The target is the Fe2OG dioxygenase domain-containing protein from Candidatus Frankia alpina.

Target sequence: MDWSALAAELDAVGCVPTGPLLTAAQCQEIAELYGDDRRFRSTPLLLRYRAGDWNALHRDLYGELVFPLQVVIGLDAPGVDYTGGEFLLVEQRMRAQSRGGAHTLPRGHALIFTTRDRPTPSVRGWSASPMRHGVSTVRTGERHTLGLIFHDAA

Starting minibinder: GRPPAVSVHVVELPGDRRLYIVLVWDPDERALYIAPFVLRVSDGRPVEPNLDTVRVRVDPDGRPVSVERLPRR

Predicted starting complex, target first:
């Protein structure tokens, strides 16, 4: 198992995969709840992308809250339930090249990534590095994800 | 130390079941815990296979850097 080397590579792009978090059956049941917002509390976000859908690179604006990590759980099997639809993450690095990555998220696995205000140490304190994320075009099928944020900080 | 931050996410599943996904940030460890579990709403008992908790360690720059799986107890 070469997780140590893979983790070092993921550190460079600001995200890590978790391995299995939910079962395939749970993922299917959650995805089937699409459109029934009453089933979700504390702002979990169920998203559905159909063929042709995409999401532009952007920053999420959650006000002054909040811990800068986000969890996204994939609910469908890439290559089986959908194609395309990669998670895109771009870091604008101060005094360096911007860095981007495309990530495929297996069903039931999560990706942990930094959001708008990822702290970057500087000589005189923290500076914000803009992190943008998006979703490449879904070519076939449907892609569901469940997004979680730290909303209830202390 | 500082108290951990907690965020509880809930999905109401069919069949008298509720999925909780609990996020805990421990500032002393610089770790994010992610703990999913399913209970039957009527009696509060677990009704799905145990799901692992994962611990995500975060470096001083705020980057998530490693994942460790913790067996549920």
């Amino acid at each position: 198992m070469d997780w140590s080397a893979l983790a070092a590579e993921l550190d460079a792009v600001g995200c890590v995969p978790t391995g299995p978090l939910l079962t395939a059956a749970q993922c299917q049941e959650i995805a089937e709840l699409y459109g029934d917002d009453r089933r979700f509390r504390s702002t979990p976000l169920l998203l559905r992308y159909r063929a042709g859908d995409w999401n532009a690179l952007h920053r999420d604006l959650y006000g002054e809250l909040v811990f800068p990590l986000q969890v996204v759980i994939g609910l469908d099997a890439p290559g089986v339930d959908y194609t395309g639809g990669e998670f895109l993450l771009v870091e604008q690095r101060m005094r360096a090249q911007s860095r981007g990555g495309a990530h495929t998220l297996p069903r039931g696995h999560a990706l942990i990534f930094t959001t708008r205000d990822r702290p970057t140490p500087s000589v005189r304190g923290w500076s914000a590095s803009p992190m943008r994320h998006g979703v490449s075009t879904v070519r076939t099928g449907e892609r569901h994800t469940l997004g979680l944020i730290f909303h209830d900080a202390a | 130390g500082r108290p951990p931050a907690v965020s509880v996410h809930v999905v109401e599943l069919p069949g008298d079941r509720r999925l909780y996904i609990v996020l805990v940030w421990d500032p002393d460890e610089r770790a994010l815990y992610i703990a999913p579990f399913v209970l039957r709403v009527s009696d509060g008992r677990p009704v799905e296979p145990n799901l692992d908790t994962v611990r995500v360690r975060v470096d001083p720059d705020g980057r998530p850097v490693s994942v460790e799986r913790l067996p549920r107890r």

All structures and effects described here come from computation, not from experiment.

## Mutant 1

Up, down or flat: how do Ser7Asn, Val10Tyr, Ile34Val and Val54Leu in the binder affect binding?

Prediction: Down, so the starting design remains the parent. Tyr10 loses the backbone hydrogen bond to target Arg41, and the shorter Val34 no longer reaches target Val71 and Ile112. Weaker strand pairing and thinner packing may both contribute.

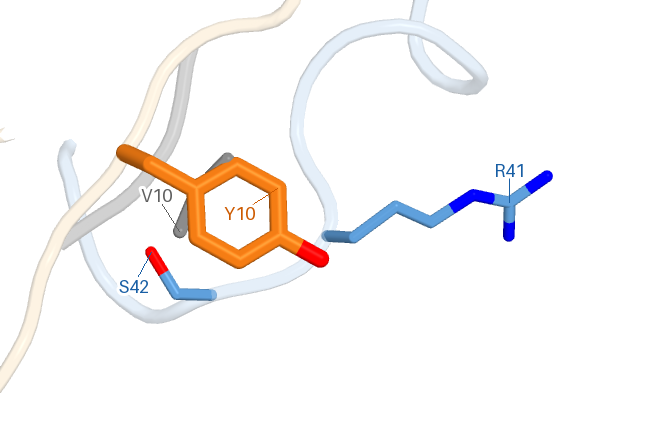
Val10Tyr, with the old side chain gray, the new one orange, and target Arg41 and Ser42 blue. Dashes in these pictures mark polar contacts in a single prediction; the discussion ignores those that don't recur across predictions.

## Mutant 2

Is Glu12Lys, Leu23Tyr, Glu48Arg and Arg63Lys a gain-of-affinity combination?

Prediction: No, it reduces affinity. Lys12 turns a salt bridge with target Arg41 into a likely repulsion, and Arg48 drops the hydrogen bond to target Gln26. Tyr23 packs more widely, apparently without compensating.

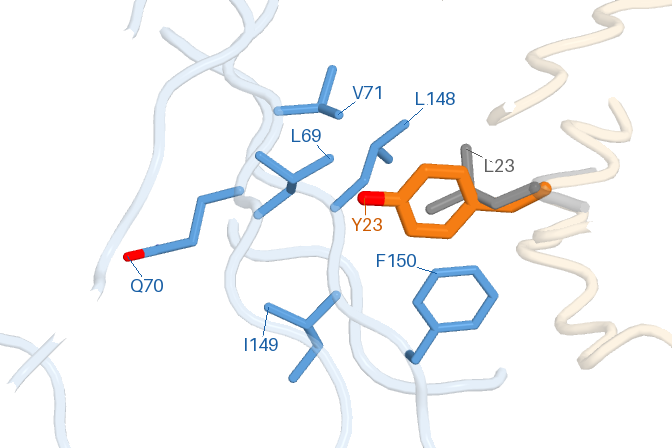
Leu23Tyr near target Val71, Leu148, Ile149 and Phe150.

## Mutant 3

Is the mutant with Ser7Gln and Val58Ala likely to gain or lose affinity?

Prediction: Likely to lose it. Gln7 adds a hydrogen bond to the backbone of target His151, while Ala58 gives up only a glancing contact with target Leu69. These contacts do not readily explain the loss.

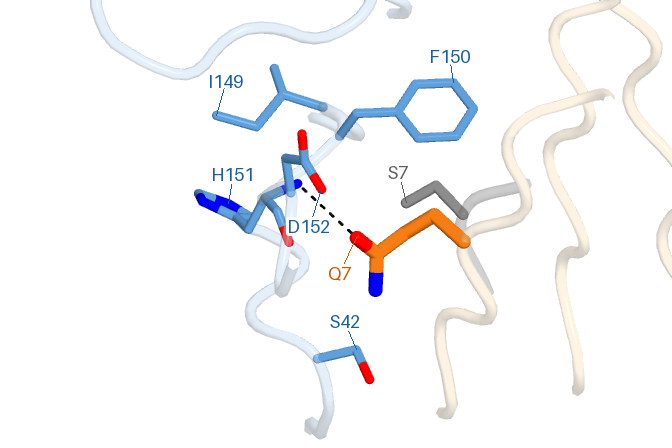
Ser7Gln beside target Phe150 and His151.

## Mutant 4

A colleague thinks Asp61Phe with Arg69Gln binds more poorly than the parent. Is that so?

Prediction: Yes, binding weakens. Phe61 meets target Pro119, but Gln69 loses arginine's packing against target Pro20 and its hydrogen bond to the backbone of target Thr18. Arginine's reach may matter here.

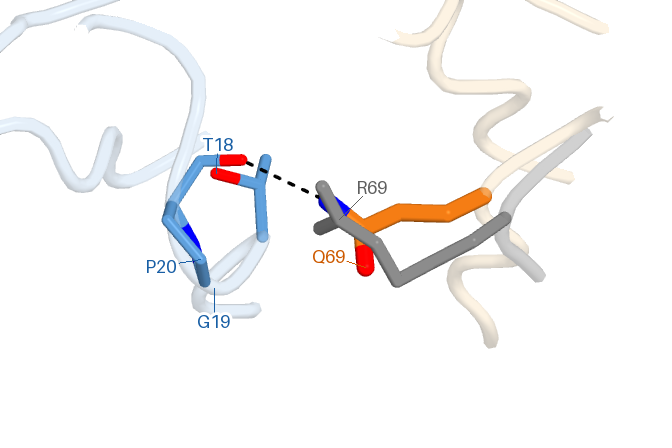
Arg69Gln beside target Thr18, Gly19 and Pro20.

## Mutant 5

Thinking about Ile21Ala with Arg69Val: worth it?

Prediction: Probably not; binding falls sharply. Val69 touches target Trp3, but its side chain cannot hydrogen-bond to target Thr18 and Pro20. Ala21 still meets target Leu148, though it probably fills less space.

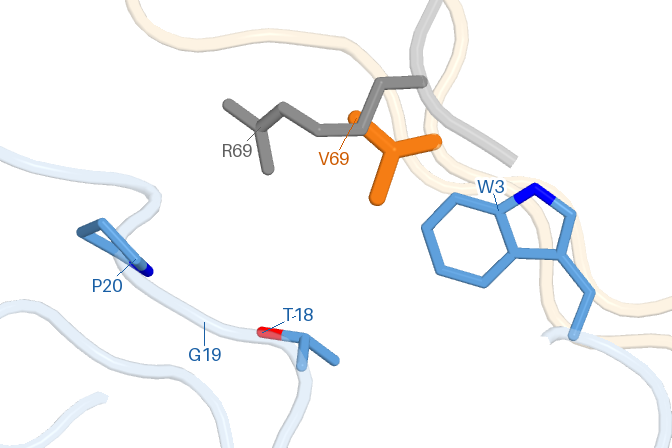
Arg69Val with target Trp3, Thr18 and Pro20.

## Mutant 6

Does the binder bind better with Ser7Met and Arg63Trp?

Prediction: No, about the same, and the parent stays. Trp63 trades a salt bridge with target Glu91 for packing against target Gly14, Thr114, Arg118 and Met131, among others. Met7 also reaches further, to target His151 and Ala153. Gains and costs may cancel.

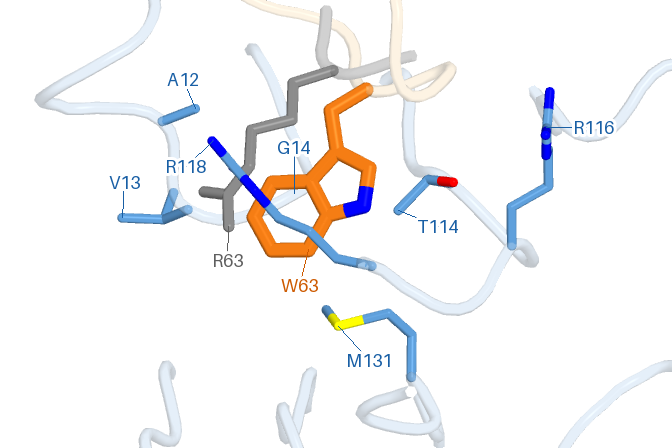
Arg63Trp among target Gly14, Thr114, Arg118 and Met131.

## Mutant 7

Up, down or flat: where does binding go with Ala5Leu, Arg17Leu, Leu23Asp and Pro60Ser?

Prediction: Far down. Asp23 puts a charge where leucine lay against target Leu148 and Phe150, probably a costly mismatch with these nonpolar side chains. Leu17 also forfeits the salt bridge to target Glu29.

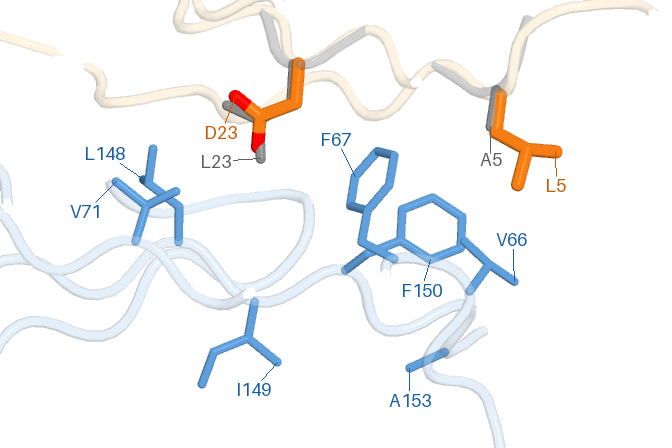
Leu23Asp and Ala5Leu with target Val66, Leu148 and Phe150.

## Mutant 8

Is Val10Glu with Arg63Phe a gain-of-affinity pair?

Prediction: Yes, affinity improves, and this becomes the parent. Phe63 settles against target Gly14, Thr114, Arg118 and Met131. Arginine had paired with target Glu91 but sat near target Arg93, Arg99 and Arg118, so a neutral ring plausibly relieves repulsion. Glu10 keeps the backbone bond to target Arg41. Neither substitution is tested alone.

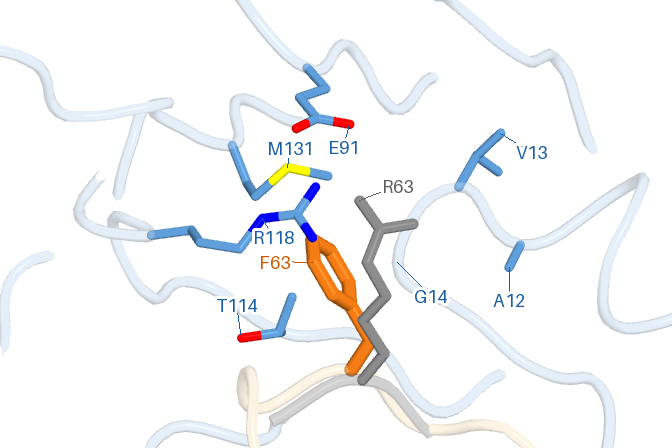
Arg63Phe among target Gly14, Glu91, Thr114, Arg118 and Met131.

## Mutant 9

Would Leu32Asp and Phe63Ala make this new parent gain or lose affinity?

Prediction: A large loss is likely. Ala63 only grazes the patch that the ring covered. Asp32 loses target Leu69 and places a carboxylate against target Phe67 and Phe150, where it is probably poorly solvated.

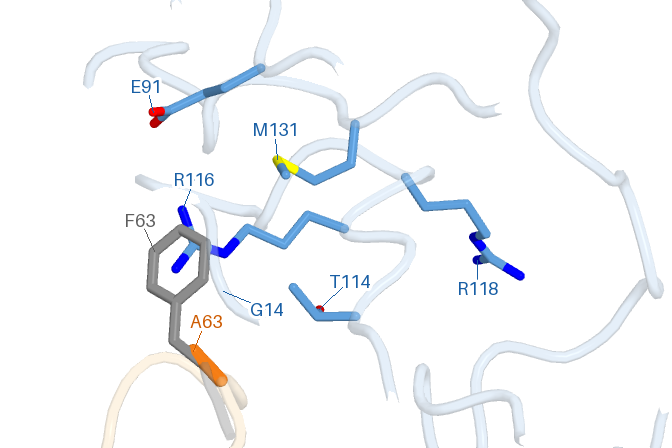
Phe63Ala with target Gly14, Thr114, Arg118 and Met131.

## Mutant 10

Do Val6Leu, Val11Trp, Ile21Leu and Asp52Trp weaken binding, as a colleague suspects?

Prediction: Yes, greatly. Trp11 touches more of the target, but binder residues 8, 9 and 10 lose their hydrogen bonds to target Arg41 and Ser42. The bulky ring may pry the first strand away. Contacts at the other substituted positions change little.

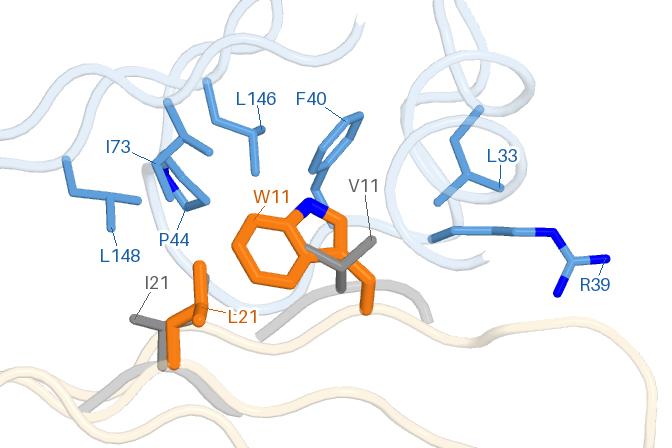
Val11Trp and Ile21Leu near target Leu33, Phe40, Leu146 and Leu148.

## Mutant 11

Are Leu13Arg and Leu32Gln worth making?

Prediction: Probably not; binding drops steeply. Arg13 gains a salt bridge with target Glu29, yet Gln32 sets a polar amide against target Leu69 and Phe150. Together with Leu32Asp, this suggests that position 32 needs a nonpolar side chain.

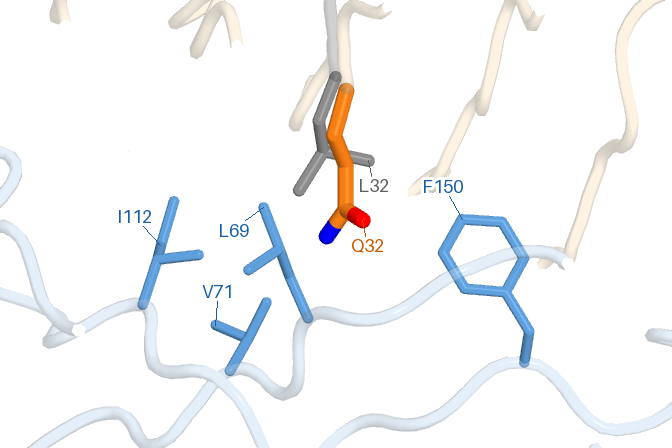
Leu32Gln among target Leu69, Val71, Ile112 and Phe150.

## Mutant 12

Is binding better with Gly62Asp and Val67Ile?

Prediction: No, worse. Ile67 keeps target Val16 but loses target Thr18, and Asp62 finds no lasting partner. Binder Phe63 and Pro64 both leave target Gly14, so replacing the flexible glycine may reshape their loop.

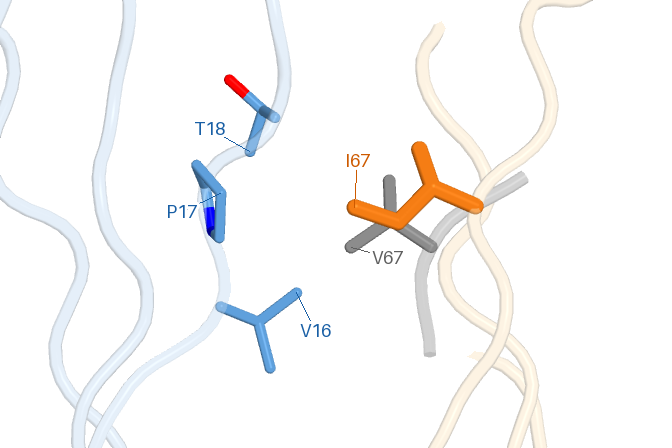
Val67Ile beside target Val16, Pro17 and Thr18.

## Mutant 13

Up, down or flat: what do Glu10Val and Pro64Val do to binding?

Prediction: Down. Proline lay against target Gly14, Cys15, Val16, Leu69 and Ile112; of these, valine keeps only Val16. Restoring the binder's Val10 preserves that position's contacts, making the proline substitution the likelier cause.

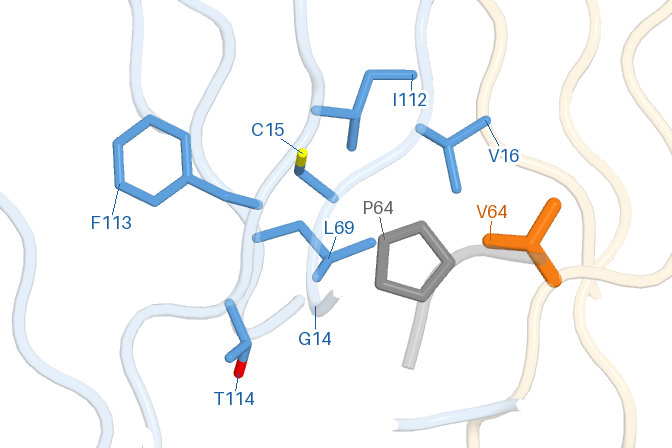
Pro64Val with target Gly14, Cys15, Val16, Leu69 and Ile112.

## Mutant 14

Do His9Phe, Val11Ile, Glu48Asp and Asp61Ala add up to a gain in affinity?

Prediction: Yes, affinity improves, and all four pass into the parent. Phe9 gives up histidine's hydrogen bonds but rests against target Ser42, Thr43, Pro44 and Leu148. Ile11 reaches beyond target Phe40 to target Ile30 and Leu146. Asp48 hydrogen-bonds to target Gln26, while Ala61 exchanges a salt bridge with target Arg118 for contact with target Pro119. Fuller nonpolar packing may explain the shared gain.

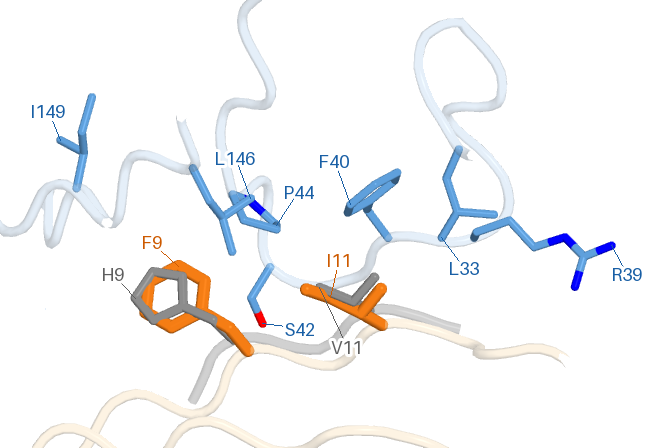
His9Phe and Val11Ile near target Phe40, Ser42, Pro44 and Leu146.

## Mutant 15

Is affinity likely to rise or fall with Ile34Ala, Leu51Val, Phe63Tyr and Val67Ala?

Prediction: Likely to fall a long way. Ala34 loses target Val71 and Ile112, and Ala67 loses target Val16, probably leaving gaps. Tyr63 hydrogen-bonds to the backbone of target Arg118 but parts from target Met131.

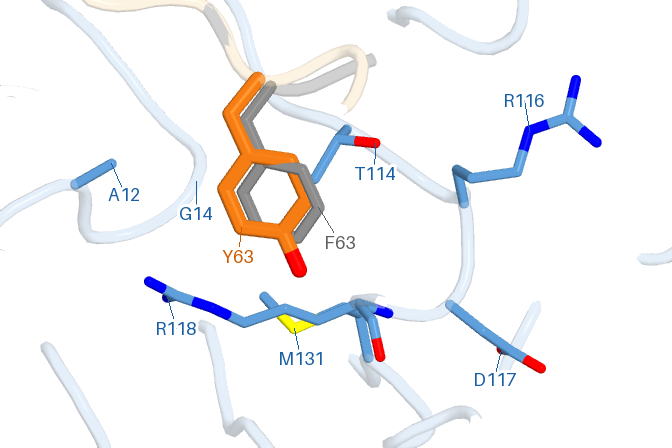
Phe63Tyr among target Gly14, Thr114, Arg118 and Met131.

## Mutant 16

A colleague expects poorer binding from Ile11Leu, Ile34Phe, Pro36Met and Pro64Ile. Do you agree?

Prediction: Yes, much poorer. Leu11 and Phe34 widen their contacts, but Ile64 loses target Gly14, Val16, Leu69 and Thr114, and its loop neighbours shed contacts too. A displaced loop, or crowding by Phe34, could be responsible.

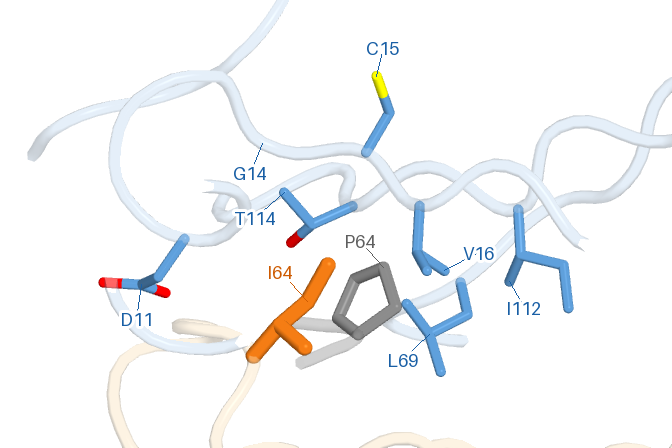
Pro64Ile with target Asp11, Gly14, Cys15 and Val16.

## Mutant 17

How about Phe9Leu with Arg69Gly: worth a try?

Prediction: Probably not; binding falls heavily. Leu9 no longer covers target Ser42 and Thr43, and Gly69 has no side chain to bond with target Thr18 and Pro20. Two separate anchors appear to loosen at once.

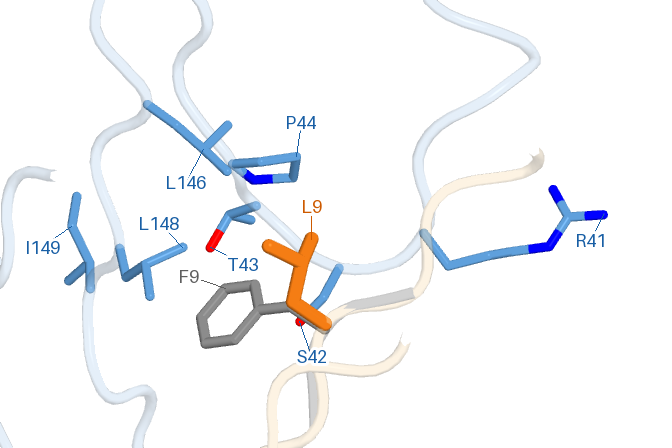
Phe9Leu beside target Ser42, Thr43, Pro44 and Leu148.

## Mutant 18

Does the binder hold the target better with Glu10Met, Glu12Asp, Asp48Glu and Pro64Glu?

Prediction: No, worse. Asp12 gains a salt bridge with target Arg41, but Glu48 loses the hydrogen bond to target Gln26, and Glu64 retains none of proline's packing. Those losses seem to dominate.

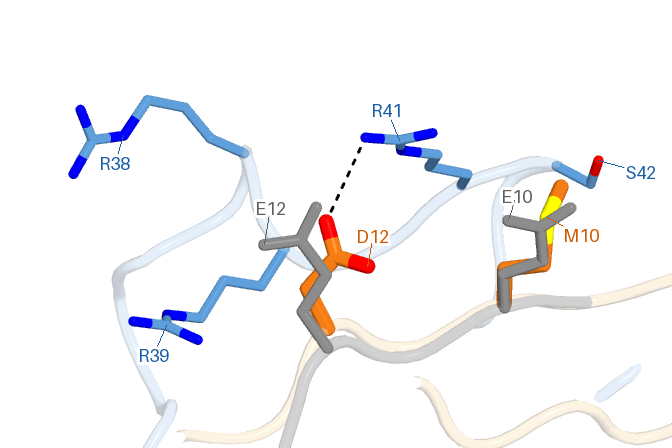
Glu12Asp and Glu10Met near target Arg39 and Arg41.

## Mutant 19

Up, down or flat: how does binding respond to Ile11Glu and Val54Ile?

Prediction: Sharply down. Glu11 abandons target Ile30, Phe40 and Leu146, and the first strand loses backbone bonds to target Arg41 and Ser42. This nonpolar pocket probably disfavors a charge. Ile54 also loses target Leu21.

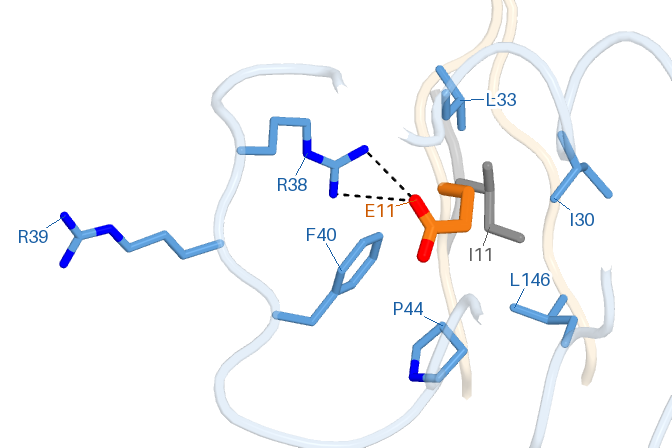
Ile11Glu with target Ile30, Phe40, Pro44 and Leu146.

## What the predictions favor

The best design by prediction is mutant 14, which differs from the start by His9Phe, Val10Glu, Val11Ile, Glu48Asp, Asp61Ala and Arg63Phe.

Final sequence: GRPPAVSVFEIELPGDRRLYIVLVWDPDERALYIAPFVLRVSDGRPVDPNLDTVRVRVDPAGFPVSVERLPRR

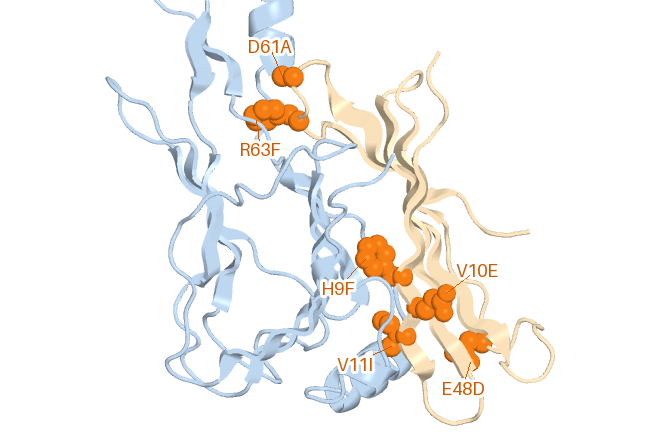
The final complex, with the target pale blue, the binder pale orange and the substituted side chains as orange spheres.

Because the substitutions come in groups, preferences at single positions are inferences. The predictions favor a first strand whose backbone bonds to target Arg39, Arg41 and Ser42, with an aromatic ring at binder position 9 and a medium-sized nonpolar side chain at 11. Binder Ile21, Leu23, Leu32 and Ile34 cover the hydrophobic surface around target Leu69, Val71 and Leu148. In the binder's loop, Gly62, Phe63 and Pro64 suit the patch around target Gly14 and Thr114, while binder Arg69 supplies hydrogen bonds to the backbone of target Thr18 and Pro20.

The predictions argue against polar or charged residues at binder positions 11, 23 and 32, tryptophan at 11, smaller side chains at 21, 34 and 63, and replacing Pro64 or Arg69. Added contacts are not expected to help when they come at the cost of the strand's backbone pairing or the loop's fit.